Target: the pyocin knob domain-containing protein of Collinsella stercoris.

Target sequence: MKANEQKISLNDLTKTGLYTAFSPDNAPSEVKGSWVTVINIVLAGNVNFRSQILWSNNAAYGAYLRNCSSGSWSEWMRL

Starting antibody Fv, with heavy (HC) and light (LC) chains each numbered sequentially: VH: EVQLVESGGGLVQPGGSLRLSCAASGFTISNNFMHWVRQAPGKGLEWVAYIDPKDGFTSYADSVKGRFTISADTSKNTAYLQMNSLRAEDTAVYYCARLPDFMEILDTGETIPSPDYWGQGTLVTVSS VL: DIQMTQSPSSLSASVGDRVTITCRASQSISSYLAWYQQKPGKAPKLLIYSASRLESGVPSRFSGSRSGTDFTLTISSLQPEDFATYYCQQGGSLPFTFGQGTKVEIK

This is the structural model for those sequences.
Amino acid sequence: MKANEQKISLNDLTKTGLYTAFSPDNAPSEVKGSWVTVINIVLAGNVNFRSQILWSNNAAYGAYLRNCSSGSWSEWMRL
Amino acid sequence: EVQLVESGGGLVQPGGSLRLSCAASGFTISNNFMHWVRQAPGKGLEWVAYIDPKDGFTSYADSVKGRFTISADTSKNTAYLQMNSLRAEDTAVYYCARLPDFMEILDTGETIPSPDYWGQGTLVTVSS
Amino acid sequence: DIQMTQSPSSLSASVGDRVTITCRASQSISSYLAWYQQKPGKAPKLLIYSASRLESGVPSRFSGSRSGTDFTLTISSLQPEDFATYYCQQGGSLPFTFGQGTKVEIK
């Protein structure tokens, strides 16, 4: 089993895909200490424009959305 | 080679304090989650606490909240467990373990990391 | 807290036997389950992670499977060095919890 060379940050996801991680950096604060699943979407092949949908493995919480526009991430919005 | 070495265990009276150390080599603790797990003599394993050394986030088992403090010094690549107000039921071998920091694209089947490297443990005995 | 109910508590088997150990989670933990081997006086050693994935350096006679909240560790042909206590551990939510262990004795 491999370890990452750097602490995982959701800001560093540059491929469209479905990801899972434990307590990743730049996730909503209330999901710290839990497993999350993240849909990361790179728009038009440009990493400066991305959308992320996130939820924790605790089914009691809803999903969260944020967007990257011109390299800057919005706040997480609970859906 | 990944290694974790615990130290600081010993005999202590109830109400006393000890500080355990977990020195890591072969990996950087700031890129991992560090855990303490204990095992009372002849008993099973009990999770105690974890720390994310990068941002300092911590979590504790209810049995130790308010008495134990986990910390990390990334410059020394070492995690610590400060144990205060020790009780007889805290008598155990204390292991440190790493949980890899991990994120993976799901394509088929899910890969979920687990604590993969453990130290050999340090014995804490709380006795009059 | 998620309880892990492990069975049997102990077993005796002969070299070459197929051995099966089970854990049941008190609620869904997806595939966030590990199996550990612990020999007397030693730290636990990771055998299986993600319910069914074999850790590097672990013999292929070890395997894991999941059916809902039921998890199974199988040793296809028991060897003398497999004398140990085995623990399941859920890693799906804190606090991480362990089964009570299964002691495997070789006749």
């Amino acid at each position: 089993m491999k370890a990452n060379e750097q602490k995982i940050s959701l800001n560093d996801l540059t491929k469209t895909g479905l990801y899972t991680a434990f307590s990743p950096d730049n996730a909503p604060s209330e999901v710290k200490g839990s497993w999350v699943t993240v849909i990361n979407i790179v728009l038009a092949g440009n990493v400066n424009f991305r959308s992320q949908i996130l939820w924790s493995n605790n089914a009691a919480y809803g999903a969260y959305l944020r967007n990257c526009s011109s390299g800057s991430w919005s706040e997480w919005m609970r859906l | 080679e990944v290694q974790l070495v615990e130290s600081g265990g010993g005999l202590v009276q109830p109400g006393g304090s000890l500080r355990l150390s977990c020195a890591a080599s072969g990996f950087t603790i700031s890129n991992n989650f560090m855990h303490w797990v204990r095992q009372a003599p002849g008993k099973g394993l009990e999770w105690v606490a974890y720390i994310d050394p990068k941002d300092g986030f911590t979590s504790y088992a209810d049995s130790v909240k308010g008495r134990f403090t986990i910390s990390a010094d990334t410059s020394k690549n070492t995690a610590y467990l400060q144990m205060n107000s020790l009780r007889a039921e805290d008598t155990a071998v204390y292991y440190c373990a790493r949980l890899p920091d991990f994120m993976e694209i799901l394509d088929t089947g899910e890969t979920i990391p687990s604590p993969d490297y453990w130290g050999q443990g340090t014995l804490v005995t709380v006795s009059s | 807290d998620i309880q892990m109910t492990q069975s049997p508590s102990s077993l005796s088997a002969s070299v070459g036997d197929r051995v099966t150990i089970t854990c049941r989670a008190s609620q869904s933990i997806s595939s966030y389950l590990a199996w550990y081997q612990q020999k007397p006086g030693k730290a636990p050693k990771l055998l299986i992670y993600s319910a069914s994935r074999l850790e590097s350096g672990v013999p292929s006679r070890f395997s894991g499977s999941r059916s809902g909240t039921d998890f199974t560790l199988t040793i296809s042909s028991l060897q003398p060095e497999d004398f140990a206590t085995y623990y399941c551990q859920q890693g799906g939510s804190l606090p991480f919890t362990f089964g009570q262990g299964t002691k495997v004795e070789i006749k």

All structures and binding outcomes here were predicted by computation, and none was measured.

## Trial 1: CDR-H2 and CDR-H3

When HC D52R, I105G, E110Y and P113Q were applied, predicted binding went down. The variant could not be placed reliably, leaving its contacts unknown. HC D52 had formed salt bridges with target K7 and K32, which arginine would probably repel. HC I105 had rested against target Y19, and HC P113 against target M1 and W35, so lost packing may also have contributed.

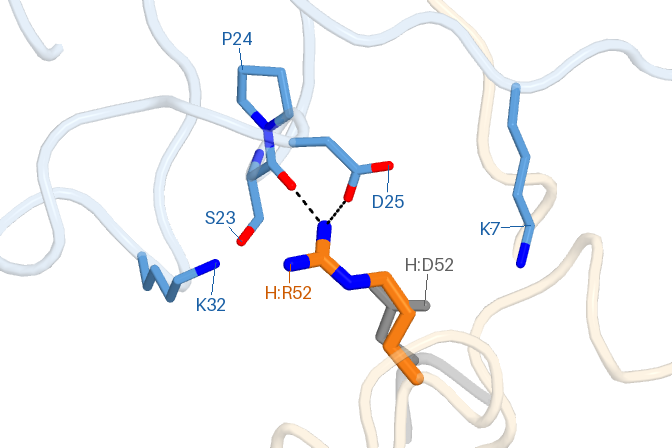
HC D52R near target K7, D25 and K32, with the old side chain gray, the new one orange and target residues blue. Only one of the repeated predictions is pictured each time, with dashes for its possible hydrogen bonds; the text follows the consensus of the predictions, so the two can differ.

## Trial 2: Aromatics on both chains

With HC N32H and F33A plus LC Y32R and F96W, predicted affinity increased greatly, making this variant the incumbent. HC N32 had only grazed target A3, whereas histidine hydrogen-bonded to the target E5 backbone and lay against Q6. HC F33A gave up packing on target F22 and S23. LC R32 and W96 kept their predecessors' contacts with target W35 and F22, respectively.

The pose shifted: HC N31 rearranged its hydrogen bonds, and HC E104 and D107 gained bonds to target T20 and L18. No single mutation could be credited.

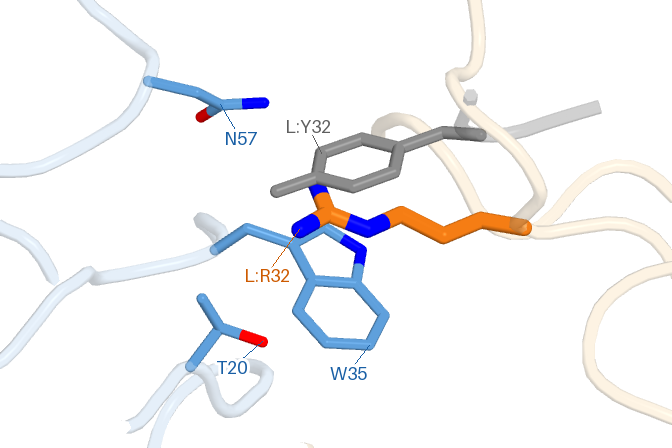
LC Y32R beside target T20, W35 and N57.

## Trial 3: Aspartate at HC 104

HC E104D was a large loss for predicted binding. This CDR-H3 residue kept its backbone pairing with target T20 but lost its side-chain hydrogen bond to it. Since the charge was unchanged, the shorter reach was the likely cause.

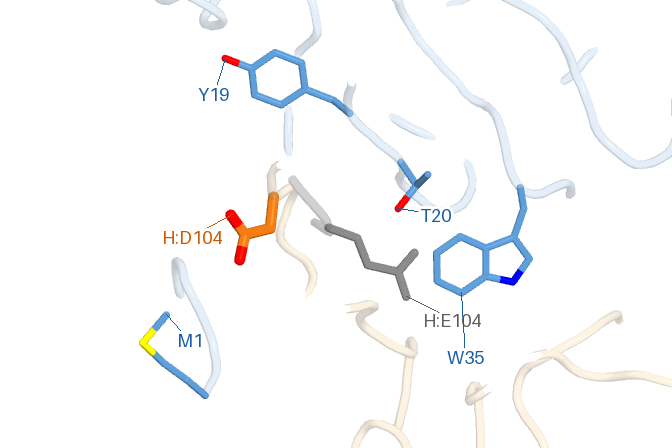
HC E104D with target Y19, T20 and W35.

## Trial 4: Leucine at HC 103

The computed verdict on HC M103L was a gain, and leucine was carried forward. Both side chains nestled against target I8, L13 and Y19, but the less flexible leucine may have fitted this hydrophobic patch at a lower entropic cost. HC E104 also gained packing against target T20 and W35, and HC P113 a backbone bond to target N4.

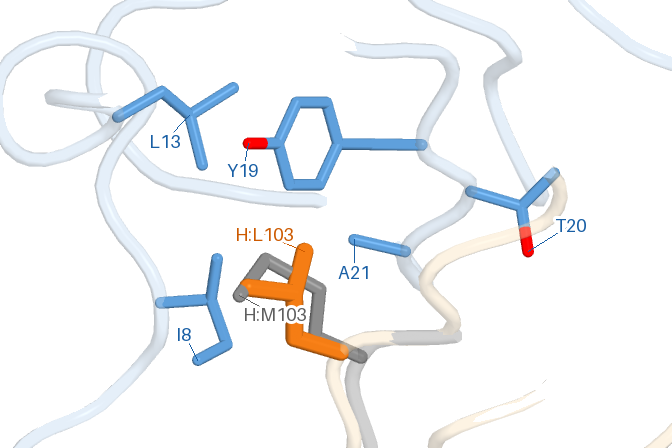
HC M103L among target I8, L13 and Y19.

## Trial 5: Heavy-chain rings and acids

When HC Y50F, D55F, F57W and F102D were introduced, predicted binding fell sharply, and no dependable pose emerged. HC D55F removed an acid that had paired with target K32, while HC F102D put a charge where phenylalanine had brushed target I8, F22 and W35. Either could have hurt, as could altering HC Y50 and F57, which had lain against target F22 and K32, respectively.

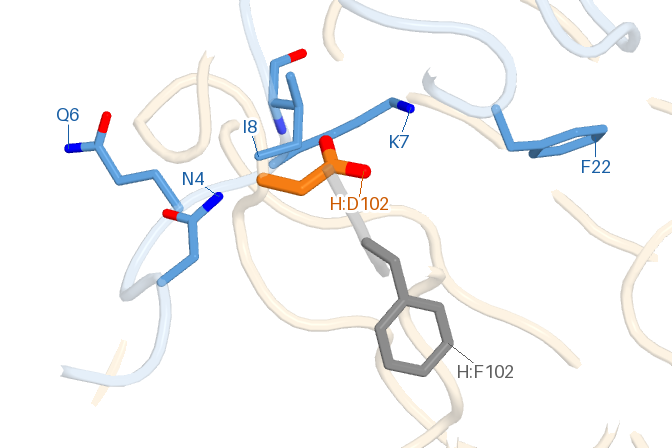
HC F102D, overlaid on the incumbent's pose, near target K7, I8 and F22.

## Trial 6: Asparagine at HC 104

With HC E104N, modelled affinity decreased greatly relative to the incumbent. Asparagine preserved the hydrogen bonding to target T20 but lost the packing against T20 and W35. Taken with the aspartate result, this suggested that glutamate's length mattered and that hydrogen bonding alone was insufficient.

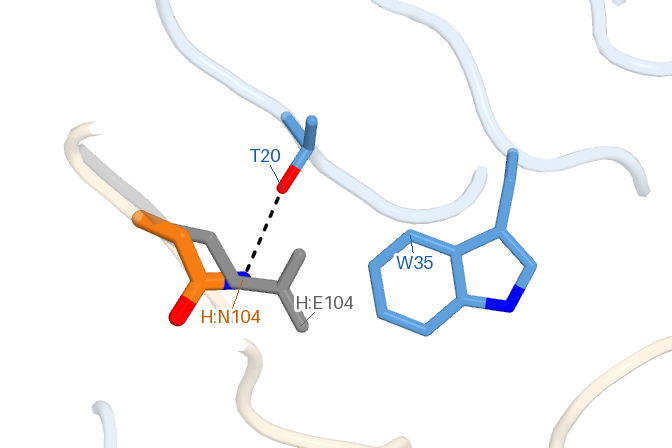
HC E104N beside target T20 and W35.

## Trial 7: Glutamate at HC 101

HC D101E was a gain for predicted binding and joined the incumbent. Aspartate had hydrogen-bonded to the backbone of target I8; glutamate instead formed a salt bridge with target K7. The extra methylene probably brought the carboxylate within better reach of the lysine.

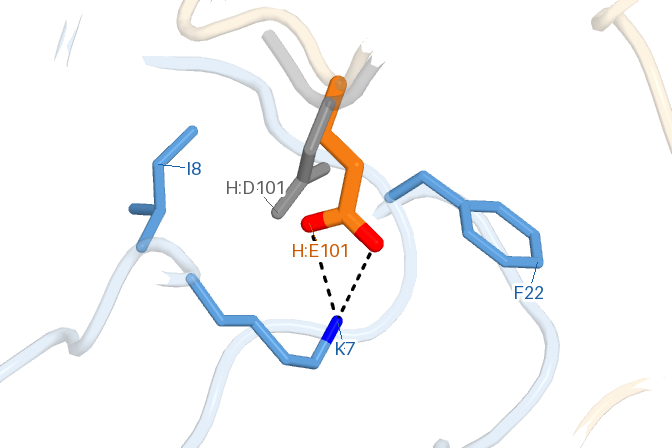
HC D101E near target K7, I8 and F22.

## Trial 8: Along CDR-H3

For HC L103I, D107L, T111I and S114T, the computed verdict was a large loss. HC I103 no longer reached target L13, perhaps because isoleucine branches closer to the backbone, and HC E104 lost its packing on target T20. HC D107L traded a hydrogen bond to target L18 for packing, HC T114 stayed against target N4, and HC 111 made no lasting contact in either form. The cause was not isolated.

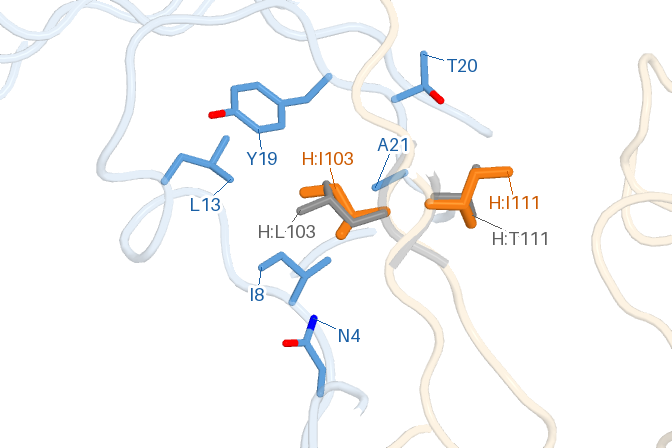
HC L103I and T111I with target N4, I8, L13 and Y19.

## Trial 9: CDR-H3 and CDR-L1

When HC L103F, L106F and P115E were combined with LC R32S, predicted binding dropped steeply. Both phenylalanines and the serine retained the old contacts, and HC E115 settled against target N4. The damage may have been indirect: HC E101 lost its salt bridge to target K7, and HC E104 its side-chain bond and packing with target T20.

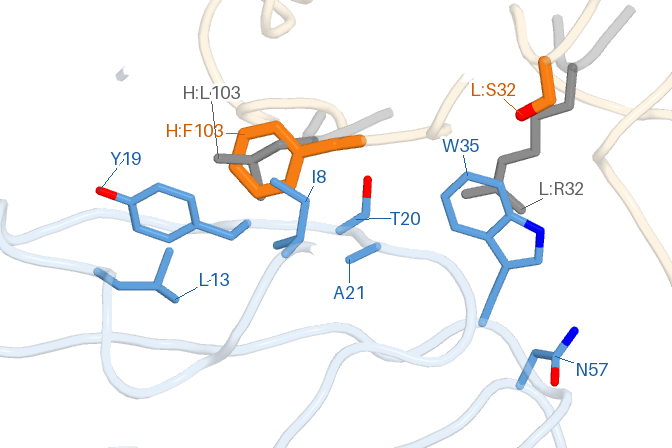
HC L103F and LC R32S with target I8, L13, Y19 and W35.

## Trial 10: Aspartate at HC 33

The HC A33D variant had far lower predicted affinity than the incumbent. Alanine had only skimmed target K7, and the variant's placement was too uncertain to assign contacts. Burying a charge may have cost more than the nearby lysine could repay.

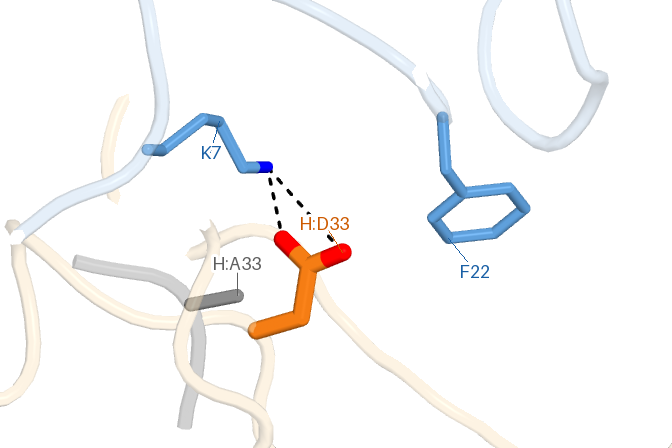
HC A33D near target K7 and F22.

## Trial 11: Valine at HC 101

HC E101V was a loss for predicted binding. The salt bridge to target K7 gave way to a glancing contact with target I8. HC D52 picked up a bridge to that lysine, but apparently could not make up for the missing glutamate.

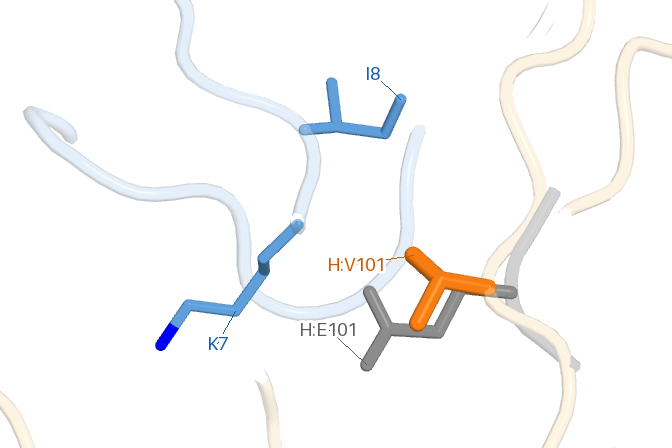
HC E101V beside target K7 and I8.

## Trial 12: Methionine at LC 94

The computed verdict on LC L94M was neutral, so leucine stayed. Leucine had touched target F22 and G33, while methionine touched only F22. A hydrophobic contact with the ring seemed sufficient at this CDR-L3 position.

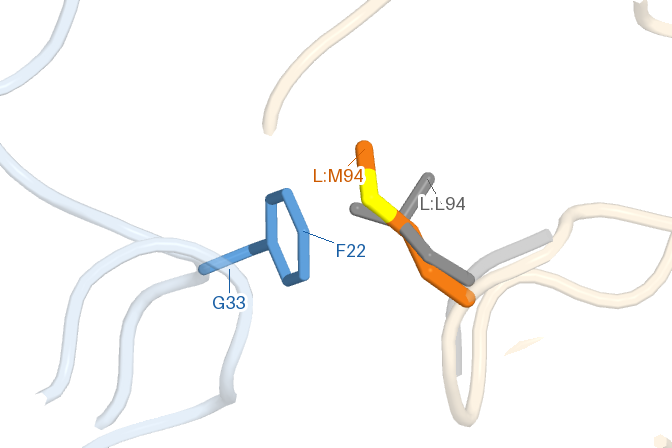
LC L94M with target F22 and G33.

## Trial 13: The latter half of CDR-H3

When HC D107L, S114T and D116G were applied, predicted binding went up, and all three entered the incumbent. HC L107 replaced a hydrogen bond to the target L18 backbone with nonpolar packing on that residue. HC S114 had touched target N4, whereas threonine lay against target Q6 and bonded to its backbone. HC 116 had no stable contact before or after, though glycine may have let the loop resettle, as HC I112 moved from target M1 to K2 and A3.

Credit could not be divided, but the result suggested that HC L103I or T111I lay behind the loss in trial 8.

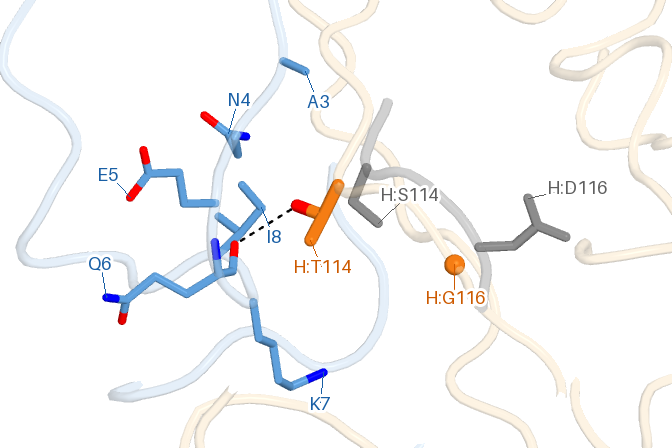
HC S114T and D116G near target A3, N4 and Q6.

## Trial 14: CDR-H3 and CDR-L3

With HC L106K, E110Q and I112K plus LC W96L, expected affinity decreased relative to the incumbent. HC K106 kept the contacts with target L18 and T20, and HC 110 remained uninvolved. However, HC K112 let go of target K2 and A3, LC L96 of target F22, and HC T114 of target Q6. These losses together plausibly explained the decline.

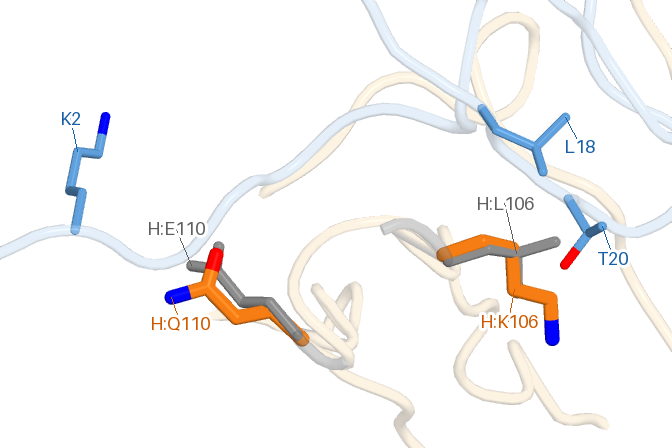
HC L106K and E110Q with target K2, L18 and T20.

## Trial 15: Leucine at LC 32

LC R32L was a large loss for predicted binding. Leucine still met target W35, but HC E104 lost its packing against target T20 and W35. Arginine may have helped position that glutamate, a role for which a nonpolar side chain would be poorly suited.

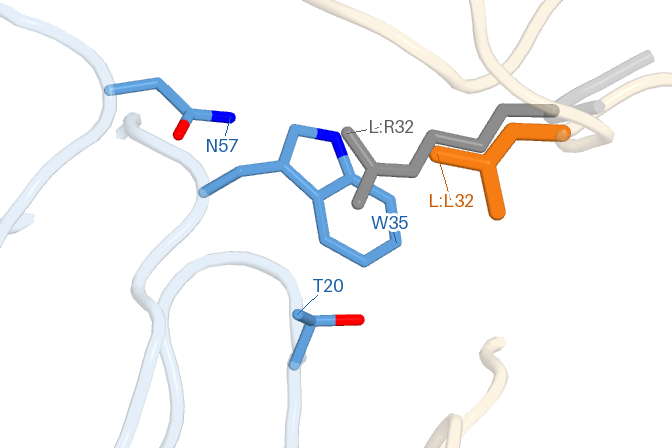
LC R32L near target T20, W35 and N57.

## Trial 16: Phenylalanine at HC 103

For HC L103F alone, the computed verdict was a heavy loss. The ring kept contact with target I8, L13 and Y19 and added A21. Yet HC E104 lost packing on target T20, and HC T114 its bond to target Q6, suggesting that the extra bulk displaced other parts of the loop.

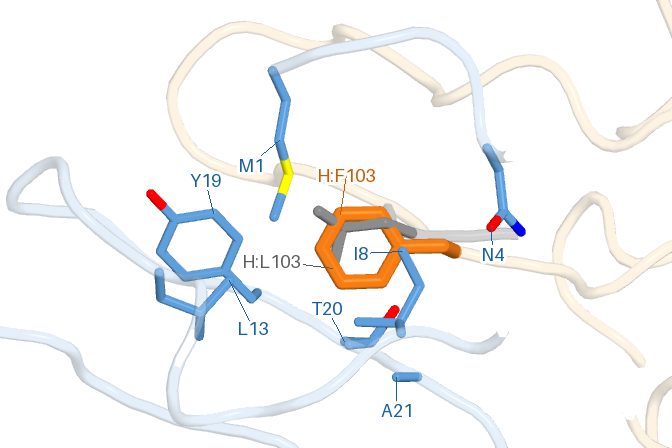
HC L103F among target I8, L13, Y19 and A21.

## Trial 17: HC 52, 112 and 113

When HC D52L, I112V and P113W were introduced, predicted binding went down. HC D52L removed a like-charge encounter with target D25, but also the salt bridge to target K32, possibly a poor exchange. HC V112 slipped from target K2 and A3 to M1, while HC W113 reproduced proline's contacts with target A3 and N4. Their separate effects remained unresolved.

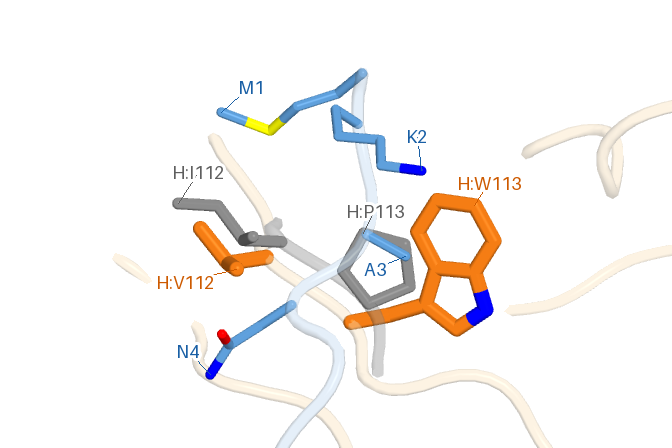
HC P113W and I112V beside target M1, K2, A3 and N4.

## Trial 18: Isoleucine at LC 32

With LC R32I, predicted affinity fell far below the incumbent's. Contact with target W35 survived, but HC E104 lost its side-chain bond to target T20 and its packing on T20 and W35. Every variant that replaced this arginine had disturbed HC E104, strengthening the case for a supporting role.

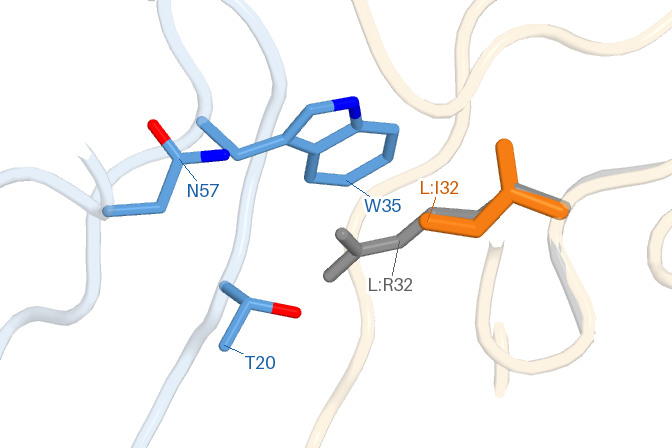
LC R32I with target T20, W35 and N57.

## The final design and the target's preferences

The best design came from trial 13 and was predicted to bind far better than the start, with a confidently modelled interface. It carried HC N32H, F33A, D101E, M103L, D107L, S114T and D116G, plus LC Y32R and F96W.

Final sequence: VH: EVQLVESGGGLVQPGGSLRLSCAASGFTISNHAMHWVRQAPGKGLEWVAYIDPKDGFTSYADSVKGRFTISADTSKNTAYLQMNSLRAEDTAVYYCARLPEFLEILLTGETIPTPGYWGQGTLVTVSS VL: DIQMTQSPSSLSASVGDRVTITCRASQSISSRLAWYQQKPGKAPKLLIYSASRLESGVPSRFSGSRSGTDFTLTISSLQPEDFATYYCQQGGSLPWTFGQGTKVEIK

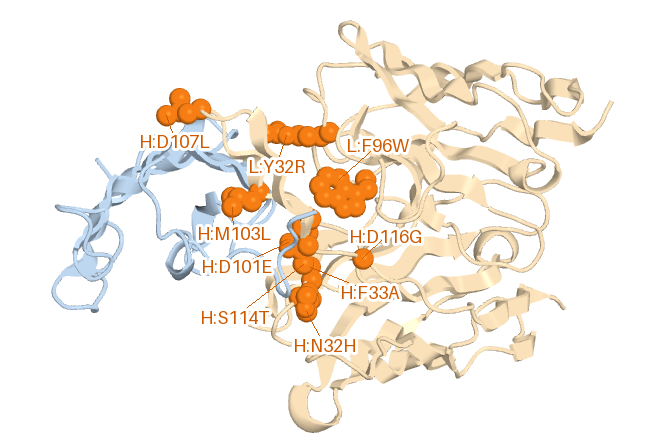
The final complex, with the target pale blue, the binder pale orange and side chains changed from the start as orange spheres.

The predictions favored a CDR-H3 whose backbone paired with target T20 and L18 through HC 104 and 106. Single mutations gave the clearest preferences: leucine at HC 103 for the target I8, L13 and Y19 patch, glutamate at HC 104 for target T20 and W35, glutamate at HC 101 for target K7, and arginine at LC 32 beside target W35.

Grouped mutations gave weaker support for acids at HC 52 and 55 facing target K32, an aromatic at LC 96 against target F22, HC H32 and T114 along target E5 and Q6, and nonpolar side chains at HC 107 and 112. LC 94 accepted leucine or methionine.

The predictions disfavored shortening HC 104, phenylalanine and possibly isoleucine at HC 103, valine at HC 101, aspartate at HC 33, and aliphatic residues at LC 32. Keeping or adding a local contact was not enough when HC E104 lost its fit against the target.